# Fitting a minibinder to the ribonuclease VapC

The binder covers a mostly helical surface of VapC, an archaeal ribonuclease. Leucines, a phenylalanine and two tyrosines lie there among charged side chains, including several lysines, with short loops at the edges.

The target sequence: MAIFIDTGLFLALYNAEDAHHQRSKELFKDALTGSLGRIYTSDYVIDEAITIIMVRTKQHNLAAELGKYLIESPRITKLTVDGDVFTEAWRIFQSLNDKFLSFTDCTSLALLEKHRLNQIMSFDHGFDGLTKRIA

The starting binder, 81 residues long: MEEEIKEKIKEAVESAKEEFEVLGFEESEFAEEVLNKAAKMNSVEEAKEYFASVVPYFFSLNGASSEEKEEIEEEFEEFLQ

Folding the sequences together gives this model.
């Protein structure tokens, strides 16, 4: 059993005014207890999370603190978007013209397939029908 | 307390201490209080659940404004009581 955590989860944790803030704390706690199995994310999710915090807050220290945790935490396995994953993500993005998923989301879908993961922790309804979404 | 249980709790406390260091709270009074309380527990599962319940508070503090930090710290203090 395993759980992939997307960008929106980490952003909701970092912003007490986010509509999902309280729920994100509950979900992250569940992941940290091991009840959802091994925790995964990706280099593209980490990139997106750091960048968004930097842009939104304009505080380099806040973005660096988030990045340090995501990159260095032994609790989180960081998957790599390599050339094959990138190519598959582009194919998925082109094929999903009726979904509102970012390219990063498409890299997450490609990684889920490559690593035989079957669920994502995300507040993005765009994943519905494509993989099991925990929210 | 069983010798095996005490050893596993010590391992969990050391793992949590590393995580708090990564989060930037190695010298925090909150982190010290959490680690000390967990070290006195009689169940490995209780200690791990306790650590899982506090990490979101530390994560929220890193993202908070000065005003939000005061509010989050008050909530955290109440949780720890």
């Amino acid at each position: 059993m395993a759980i992939f955590i997307d960008t929106g989860l980490f952003l909701a944790l970092y912003n007490a005014e986010d509509a999902h803030h309280q729920r994100s704390k509950e979900l992250f706690k569940d992941a940290l207890t091991g009840s959802l199995g091994r925790i995964y994310t990706s280099d593209y999710v980490i990139d997106e999370a750091i960048t968004i915090i930097m842009v939104r807050t304009k505080q380099h220290n806040l973005a660096a603190e988030l990045g340090k945790y995501l990159i260095e935490s032994p609790r989180i396995t960081k998957l790599t978007v390599d050339g094959d994953v990138f190519t598959e993500a582009w194919r998925i993005f082109q094929s999903l013209n009726d979904k509102f998923l970012s390219f990063t989301d498409c890299t997450s879908l490609a990684l889920l397939e490559k690593h035989r993961l079957n669920q994502i922790m995300s507040f993005d309804h765009g994943f519905d029908g494509l993989t099991k979404r925990i929210a | 307390m069983e010798e095996e249980i005490k050893e596993k709790i010590k391992e969990a406390v050391e793992s949590a201490k590393e995580e708090f260091e990564v989060l930037g709270f190695e010298e925090s009074e909150f982190a010290e209080e959490v680690l000390n309380k967990a070290a006195k527990m009689n169940s490995v599962e209780e200690a791990k659940e306790y650590f899982a319940s506090v990490v979101p508070y530390f994560f929220s503090l890193n993202g908070a404004s000065s005003e939000e930090k005061e509010e989050i710290e008050e909530e955290f203090e109440e949780f720890l009581q």

Every complex here is a computer model, and every binding outcome is a prediction drawn from those models, with nothing measured. Each step mutates the reference, meaning the best design so far, and is compared with it. Mutations are always in the binder, and the residues they contact belong to the target.

Step 1. Q: What happens with isoleucine in place of Pro56, in helix 3? The starting design has no reliable placement on the target, so the proline has no known contacts. A: Predicted binding is improved, and this becomes the reference. Ile56 rests against the target's Lys25, Phe28 and Lys29. Removing proline probably steadies the helix, while isoleucine supplies a nonpolar surface.

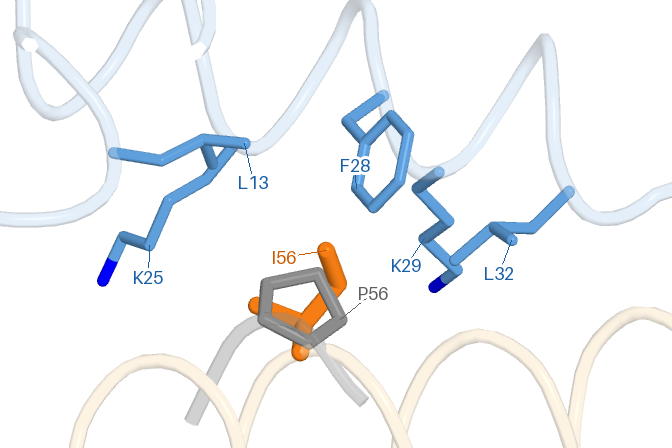
Isoleucine in place of Pro56 near Lys25, Phe28 and Lys29, with the old side chain gray, the new one orange and target residues blue. Only one of the repeated predictions is pictured each time, with dashes for its possible hydrogen bonds; a bond that most other predictions lack is treated as absent in the text.

Step 2. Q: How does the binder fare with glutamine in place of Glu18, alanine in place of Glu19 and serine in place of Gly63? Glu18 grazes Pro74, Glu19 hydrogen-bonds to Tyr69 and Ser73 and lies against Arg75, and Gly63 brushes Tyr14. A: Predicted binding is sharply reduced, and the model cannot place the binder. Losing Glu19's hydrogen bonds is a plausible cause, though three mutations share the blame.

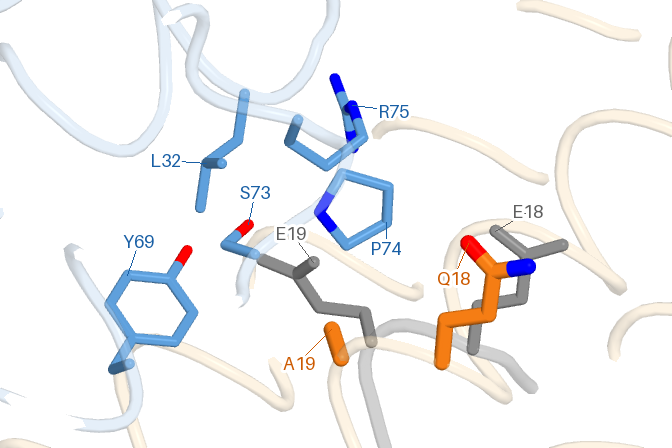
Alanine in place of Glu19 and glutamine in place of Glu18, with the target's Tyr69, Ser73, Pro74 and Arg75.

Step 3. Q: What about phenylalanine in place of Ile56, which touches Lys25, Phe28 and Lys29? A: The mutation is kept, as predicted binding is improved. The ring retains both lysines and trades Phe28 for Leu32. The binder's Glu18 and Glu19 gain contact with Pro74, although Ser53 loses a hydrogen bond to Lys29. The site seems to accept more than one hydrophobic shape.

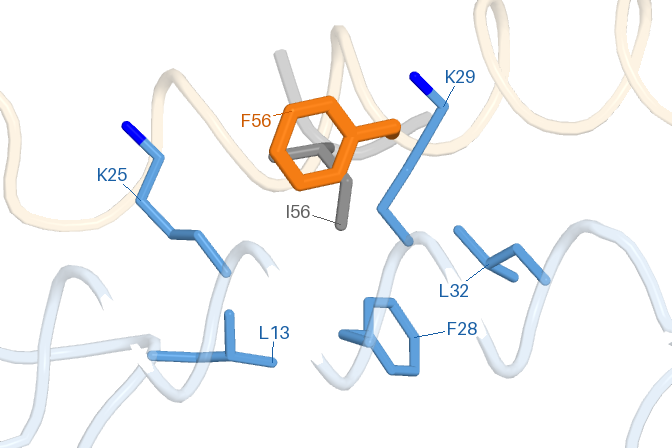
Phenylalanine in place of Ile56, beside the target's Lys25, Phe28, Lys29 and Leu32.

Step 4. Q: What follows from phenylalanine in place of Ala16, a helix 1 residue with no lasting target contact? A: Predicted binding is greatly reduced, with no dependable complex. The contacts offer no explanation, but a large ring might disturb the binder's own packing.

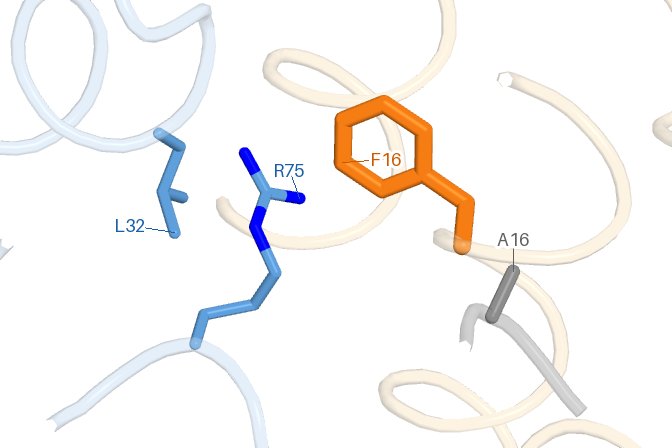
Phenylalanine in place of Ala16, with the target's Leu32 and Arg75.

Step 5. Q: What comes of phenylalanine in place of Leu23 and aspartate in place of Ser53? Leu23 leans on Tyr69, and Ser53 just reaches Lys29. A: The binder loses its defined position, and predicted binding is heavily reduced. The ring may crowd Tyr69, or aspartate may weaken helix 3; the two effects cannot be separated.

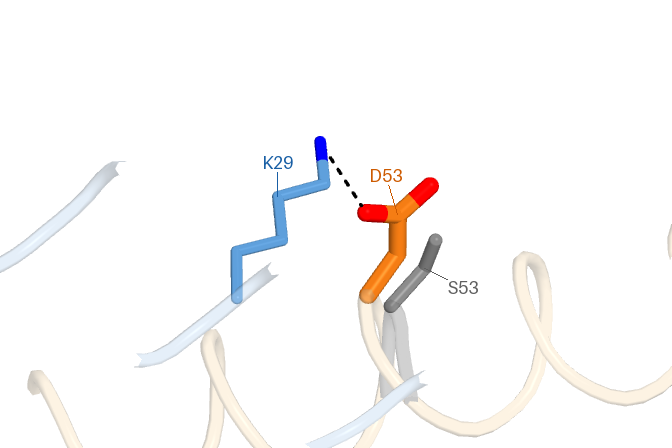
Aspartate in place of Ser53, near the target's Lys29.

Step 6. Q: How does arginine in place of Gly63 do? The glycine only skims the target's Tyr14 and Ala16. A: Predicted binding is reduced. Arg63 lies against Tyr14 and hydrogen-bonds to the backbone of Leu13, while the binder's Val22 loses its packing against Lys68. In these surroundings, the new contacts apparently do not repay the cost of accommodating a long side chain.

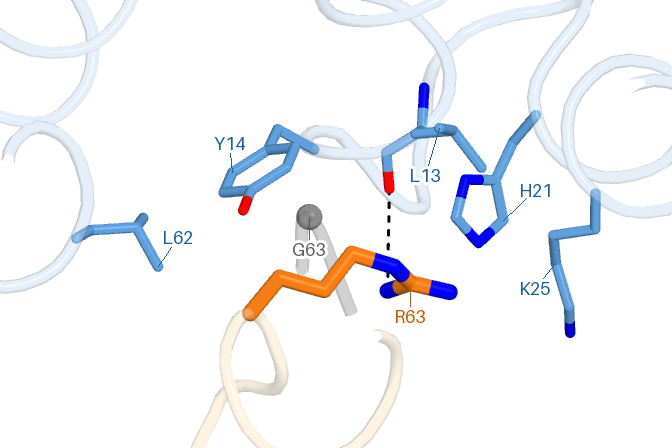
Arginine in place of Gly63 near the target's Leu13, Tyr14 and His21, with the old binder overlaid on the new pose.

Step 7. Q: What does threonine in place of Ser53 do, given serine's faint contact with Lys29? A: Predicted binding is improved, giving a new reference. Thr53 now presses against Lys29, and the binder's Asn62 gains contact with Glu65. The extra methyl group likely suits the nonpolar stem of the lysine.

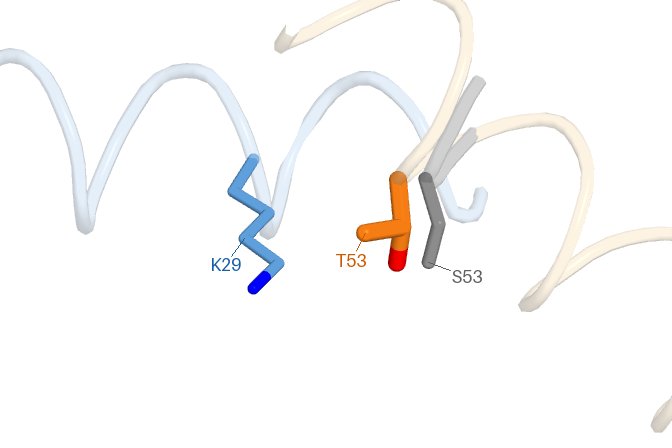
Threonine in place of Ser53, next to the target's Lys29.

Step 8. Q: What results from isoleucine in place of both Phe56 and Phe59, with arginine in place of Gly63? Phe56 touches Lys25 and Leu32. Phe59 meets Leu13, Tyr14, Phe28, Leu66 and Tyr69, and Gly63 grazes Tyr14 and Leu62. A: Predicted binding is improved, and all three carry forward. Ile56 adds Phe28 and Lys29, while Ile59 keeps every partner except Leu66. Arg63 now touches Tyr14 and Ala16 and hydrogen-bonds to His21, and the binder's Glu49 forms a salt bridge with Lys29. Smaller neighbors may let arginine sit differently than in step 6, but no single mutation can claim the gain.

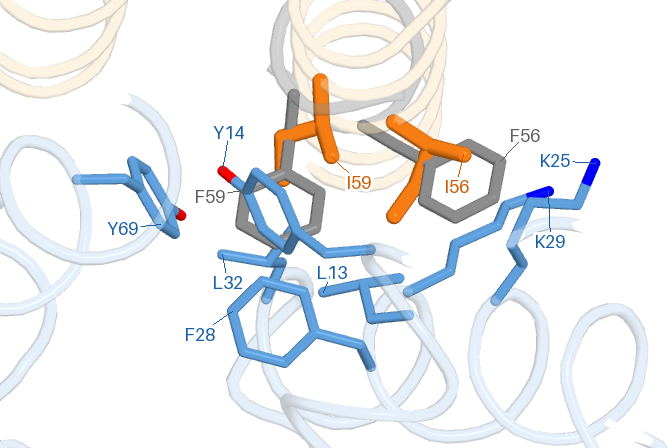
Isoleucine in place of Phe59 and Phe56, with the target's Leu13, Tyr14, Phe28, Leu32 and Tyr69.

Step 9. Q: What is the effect of lysine in place of Glu70, which sits in helix 4 without steady target contact? A: Predicted binding is essentially unchanged, so the reference stands. Lysine finds no stable partner either, which probably explains why reversing the charge matters so little.

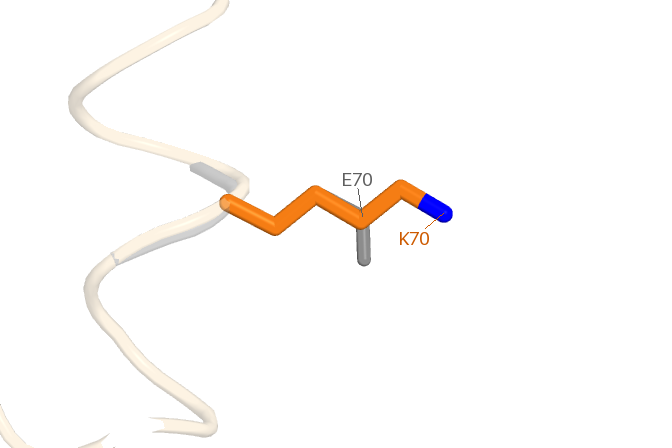
Lysine in place of Glu70, with no target residue near enough to draw.

Step 10. Q: What happens with proline in place of Glu49 and aspartate in place of Ser60? Glu49 has its salt bridge with Lys29, while Ser60 hardly reaches Lys25. A: Both enter the reference, because predicted binding is improved. Pro49 rests on Thr33, and Asp60 forms a salt bridge with Lys25. The binder's Glu18, Val22 and Ala52 also gain contacts. One charge pair replaces another, perhaps in a more useful spot.

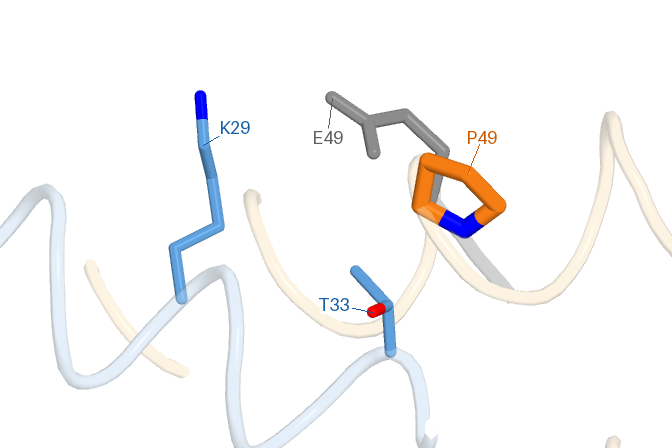
Proline in place of Glu49, with the target's Lys29 and Thr33.

Step 11. Q: And glutamate in place of Pro49, the residue now touching Thr33? A: Predicted binding is about unchanged, and proline stays. The salt bridge with Lys29 returns, while the binder's Glu18 loses Pro74. Since either residue serves at position 49, Asp60 probably accounts for the previous gain.

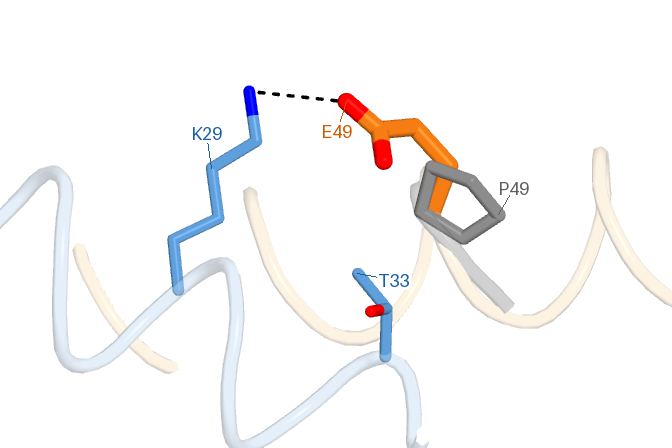
Glutamate in place of Pro49, with the target's Lys29 and Thr33.

Step 12. Q: What does asparagine in place of Ile56 do at the patch formed by Lys25, Phe28, Lys29 and Leu32? A: Predicted binding is severely reduced, and no trustworthy placement remains. Asparagine is similar in size but polar, so it is likely a poor match for the greasy surface that isoleucine and phenylalanine both cover.

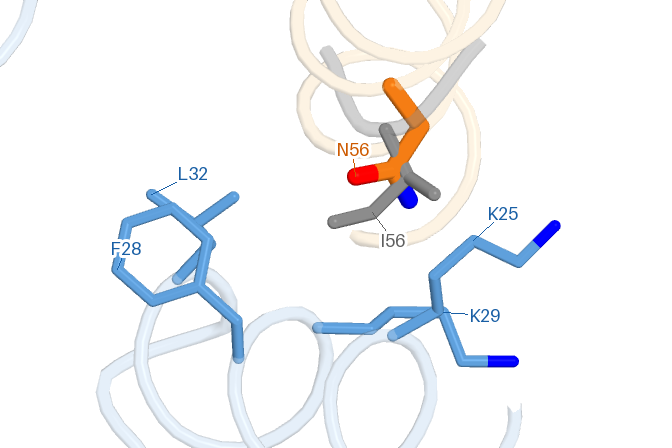
Asparagine in place of Ile56, overlaid on the earlier design's pose beside the target's Lys25, Phe28, Lys29 and Leu32.

Step 13. Q: How about glutamate in place of Ala52, alanine in place of Val55 and glycine in place of Asn62? Ala52 nestles against Lys29, Leu32 and Thr33, Val55 touches Leu32, and Asn62 meets Glu65. A: Predicted binding is strongly reduced, leaving the binder's position uncertain. Charge in a snug spot, less cover for Leu32 and a more flexible helix could each contribute.

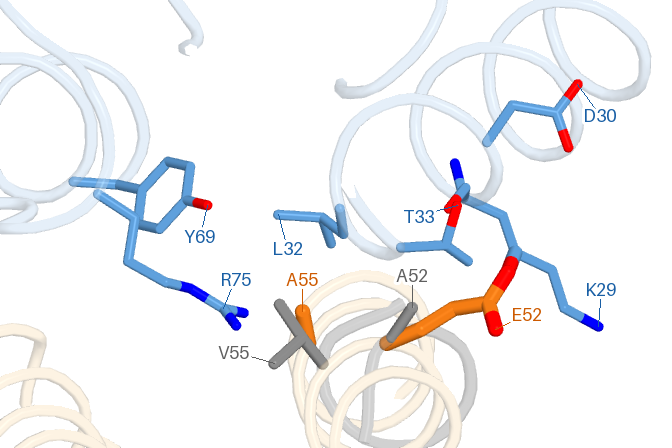
Glutamate in place of Ala52 and alanine in place of Val55, with target residues including Lys29, Leu32 and Thr33.

Step 14. Q: What comes of phenylalanine in place of Val22? The valine touches Tyr69, Glu72 and Ser73, and its backbone hydrogen-bonds to Lys68. A: Predicted binding is reduced. The ring spreads onto Lys68 and Pro74, but the hydrogen bond disappears. The binder's Glu19, Pro49 and Ile59 each lose a packing contact, suggesting that the bulk shifts the whole binder.

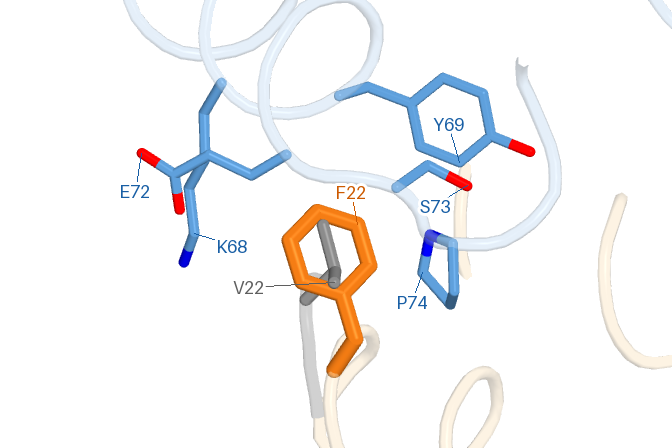
Phenylalanine in place of Val22, with the target's Lys68, Tyr69, Glu72, Ser73 and Pro74.

Step 15. Q: How does glutamine in place of Arg63 fare? Arginine lies against Tyr14 and His21 and hydrogen-bonds to the histidine, but sits near the like charge of Lys25. A: With glutamine, predicted binding is reduced. It keeps Tyr14 and bonds to the Leu13 backbone, much as arginine does in step 6. Losing His21 seems to outweigh any relief from repulsion.

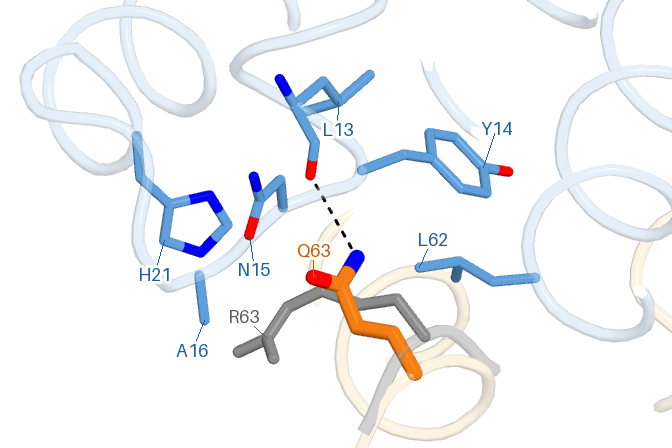
Glutamine in place of Arg63, near the target's Leu13, Tyr14 and His21.

Step 16. Q: What follows from glycine in place of Glu18, valine in place of Leu23 and tyrosine in place of Ala52? The old residues touch, respectively, Pro74, Tyr69 and the trio of Lys29, Leu32 and Thr33. A: The model finds no convincing complex, and predicted binding is drastically reduced. Tyrosine may be too large for alanine's niche, though the other two mutations could also weaken helix 1.

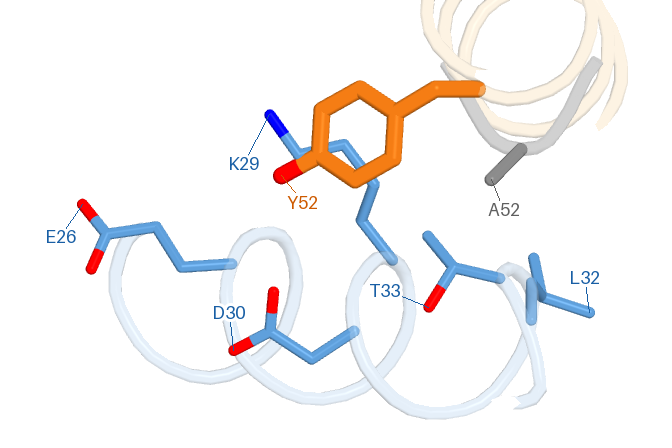
Tyrosine in place of Ala52, overlaid on the earlier design's pose near the target's Lys29, Leu32 and Thr33.

Step 17. Q: What about lysine in place of Arg63, the partner of Tyr14 and His21? A: Predicted binding is greatly reduced, although the binder still has a defined position. Lys63 touches only Tyr14. It keeps a positive charge that Lys25 may repel without keeping the bond to His21, which could explain the size of the drop.

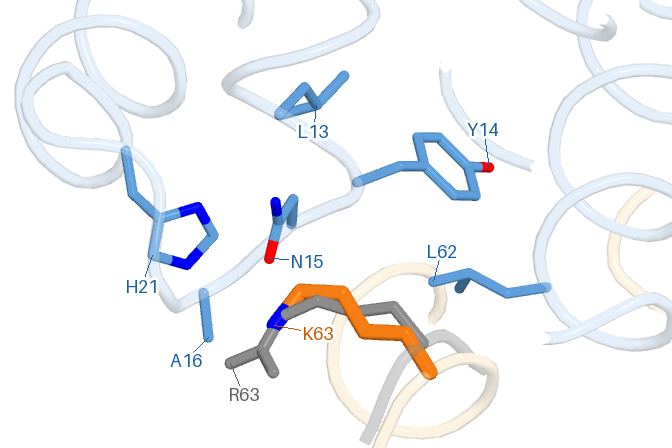
Lysine in place of Arg63, near the target's Leu13, Tyr14 and His21.

Step 18. Q: What does leucine in place of Arg63 do at that same Tyr14 and His21 site? A: Predicted binding is reduced. Leu63 holds Tyr14 alone, while the binder's Ile59 loses Leu13 and Tyr69, and Pro49 loses Thr33. Nonpolar contact with the tyrosine appears insufficient to replace arginine's reach and hydrogen bond.

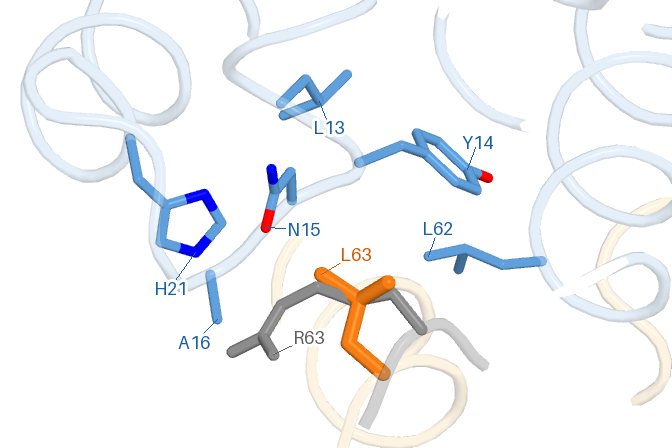
Leucine in place of Arg63, near the target's Leu13, Tyr14 and His21.

The best design overall comes from step 10. It differs from the start at Pro49, Thr53, Ile56, Ile59, Asp60 and Arg63. Its modeled interface is well defined, and its predicted binding is greatly improved.

The final sequence: MEEEIKEKIKEAVESAKEEFEVLGFEESEFAEEVLNKAAKMNSVEEAKPYFATVVIYFIDLNRASSEEKEEIEEEFEEFLQ

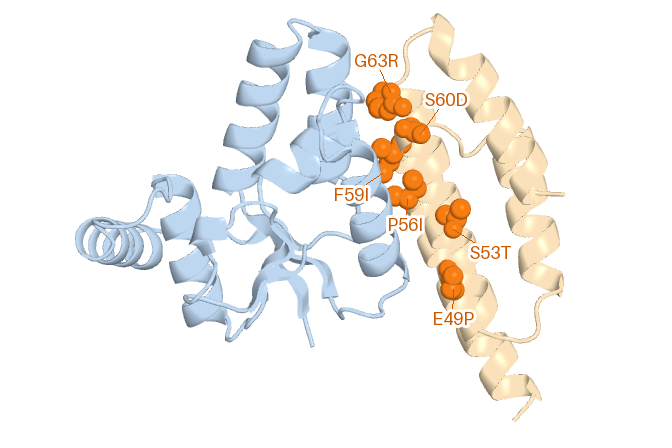
The whole final complex, with the target pale blue, the binder pale orange and side chains that differ from the start as orange spheres.

So what does this target want? The predictions favor a nonpolar face on binder helix 3. Position 56 needs a hydrophobic side chain over the target's Phe28, Leu32 and neighboring lysine stems. Ile59 covers Leu13, Tyr14, Phe28 and Tyr69, while Ala52 and Val55 meet Leu32. Threonine is preferred to serine at position 53.

Around this core, the models favor aspartate at 60, paired with the target's Lys25, and arginine at 63 when it can bond to His21, as it does alongside Ile56 and Ile59. Helix 1 supplies a second anchor, with Glu19 hydrogen-bonding to Tyr69 and Ser73, and compact Val22 and Leu23 resting on Tyr69. Binder positions 49 and 70 each tolerate the exchange tried.

The predictions argue against proline or asparagine at binder position 56, phenylalanine at 16 or 22, and glutamine, leucine or especially lysine at 63. Enlarging Ala52 or stripping Glu19 of its side chain's hydrogen bonds also looks risky, though that evidence comes only from combined mutations.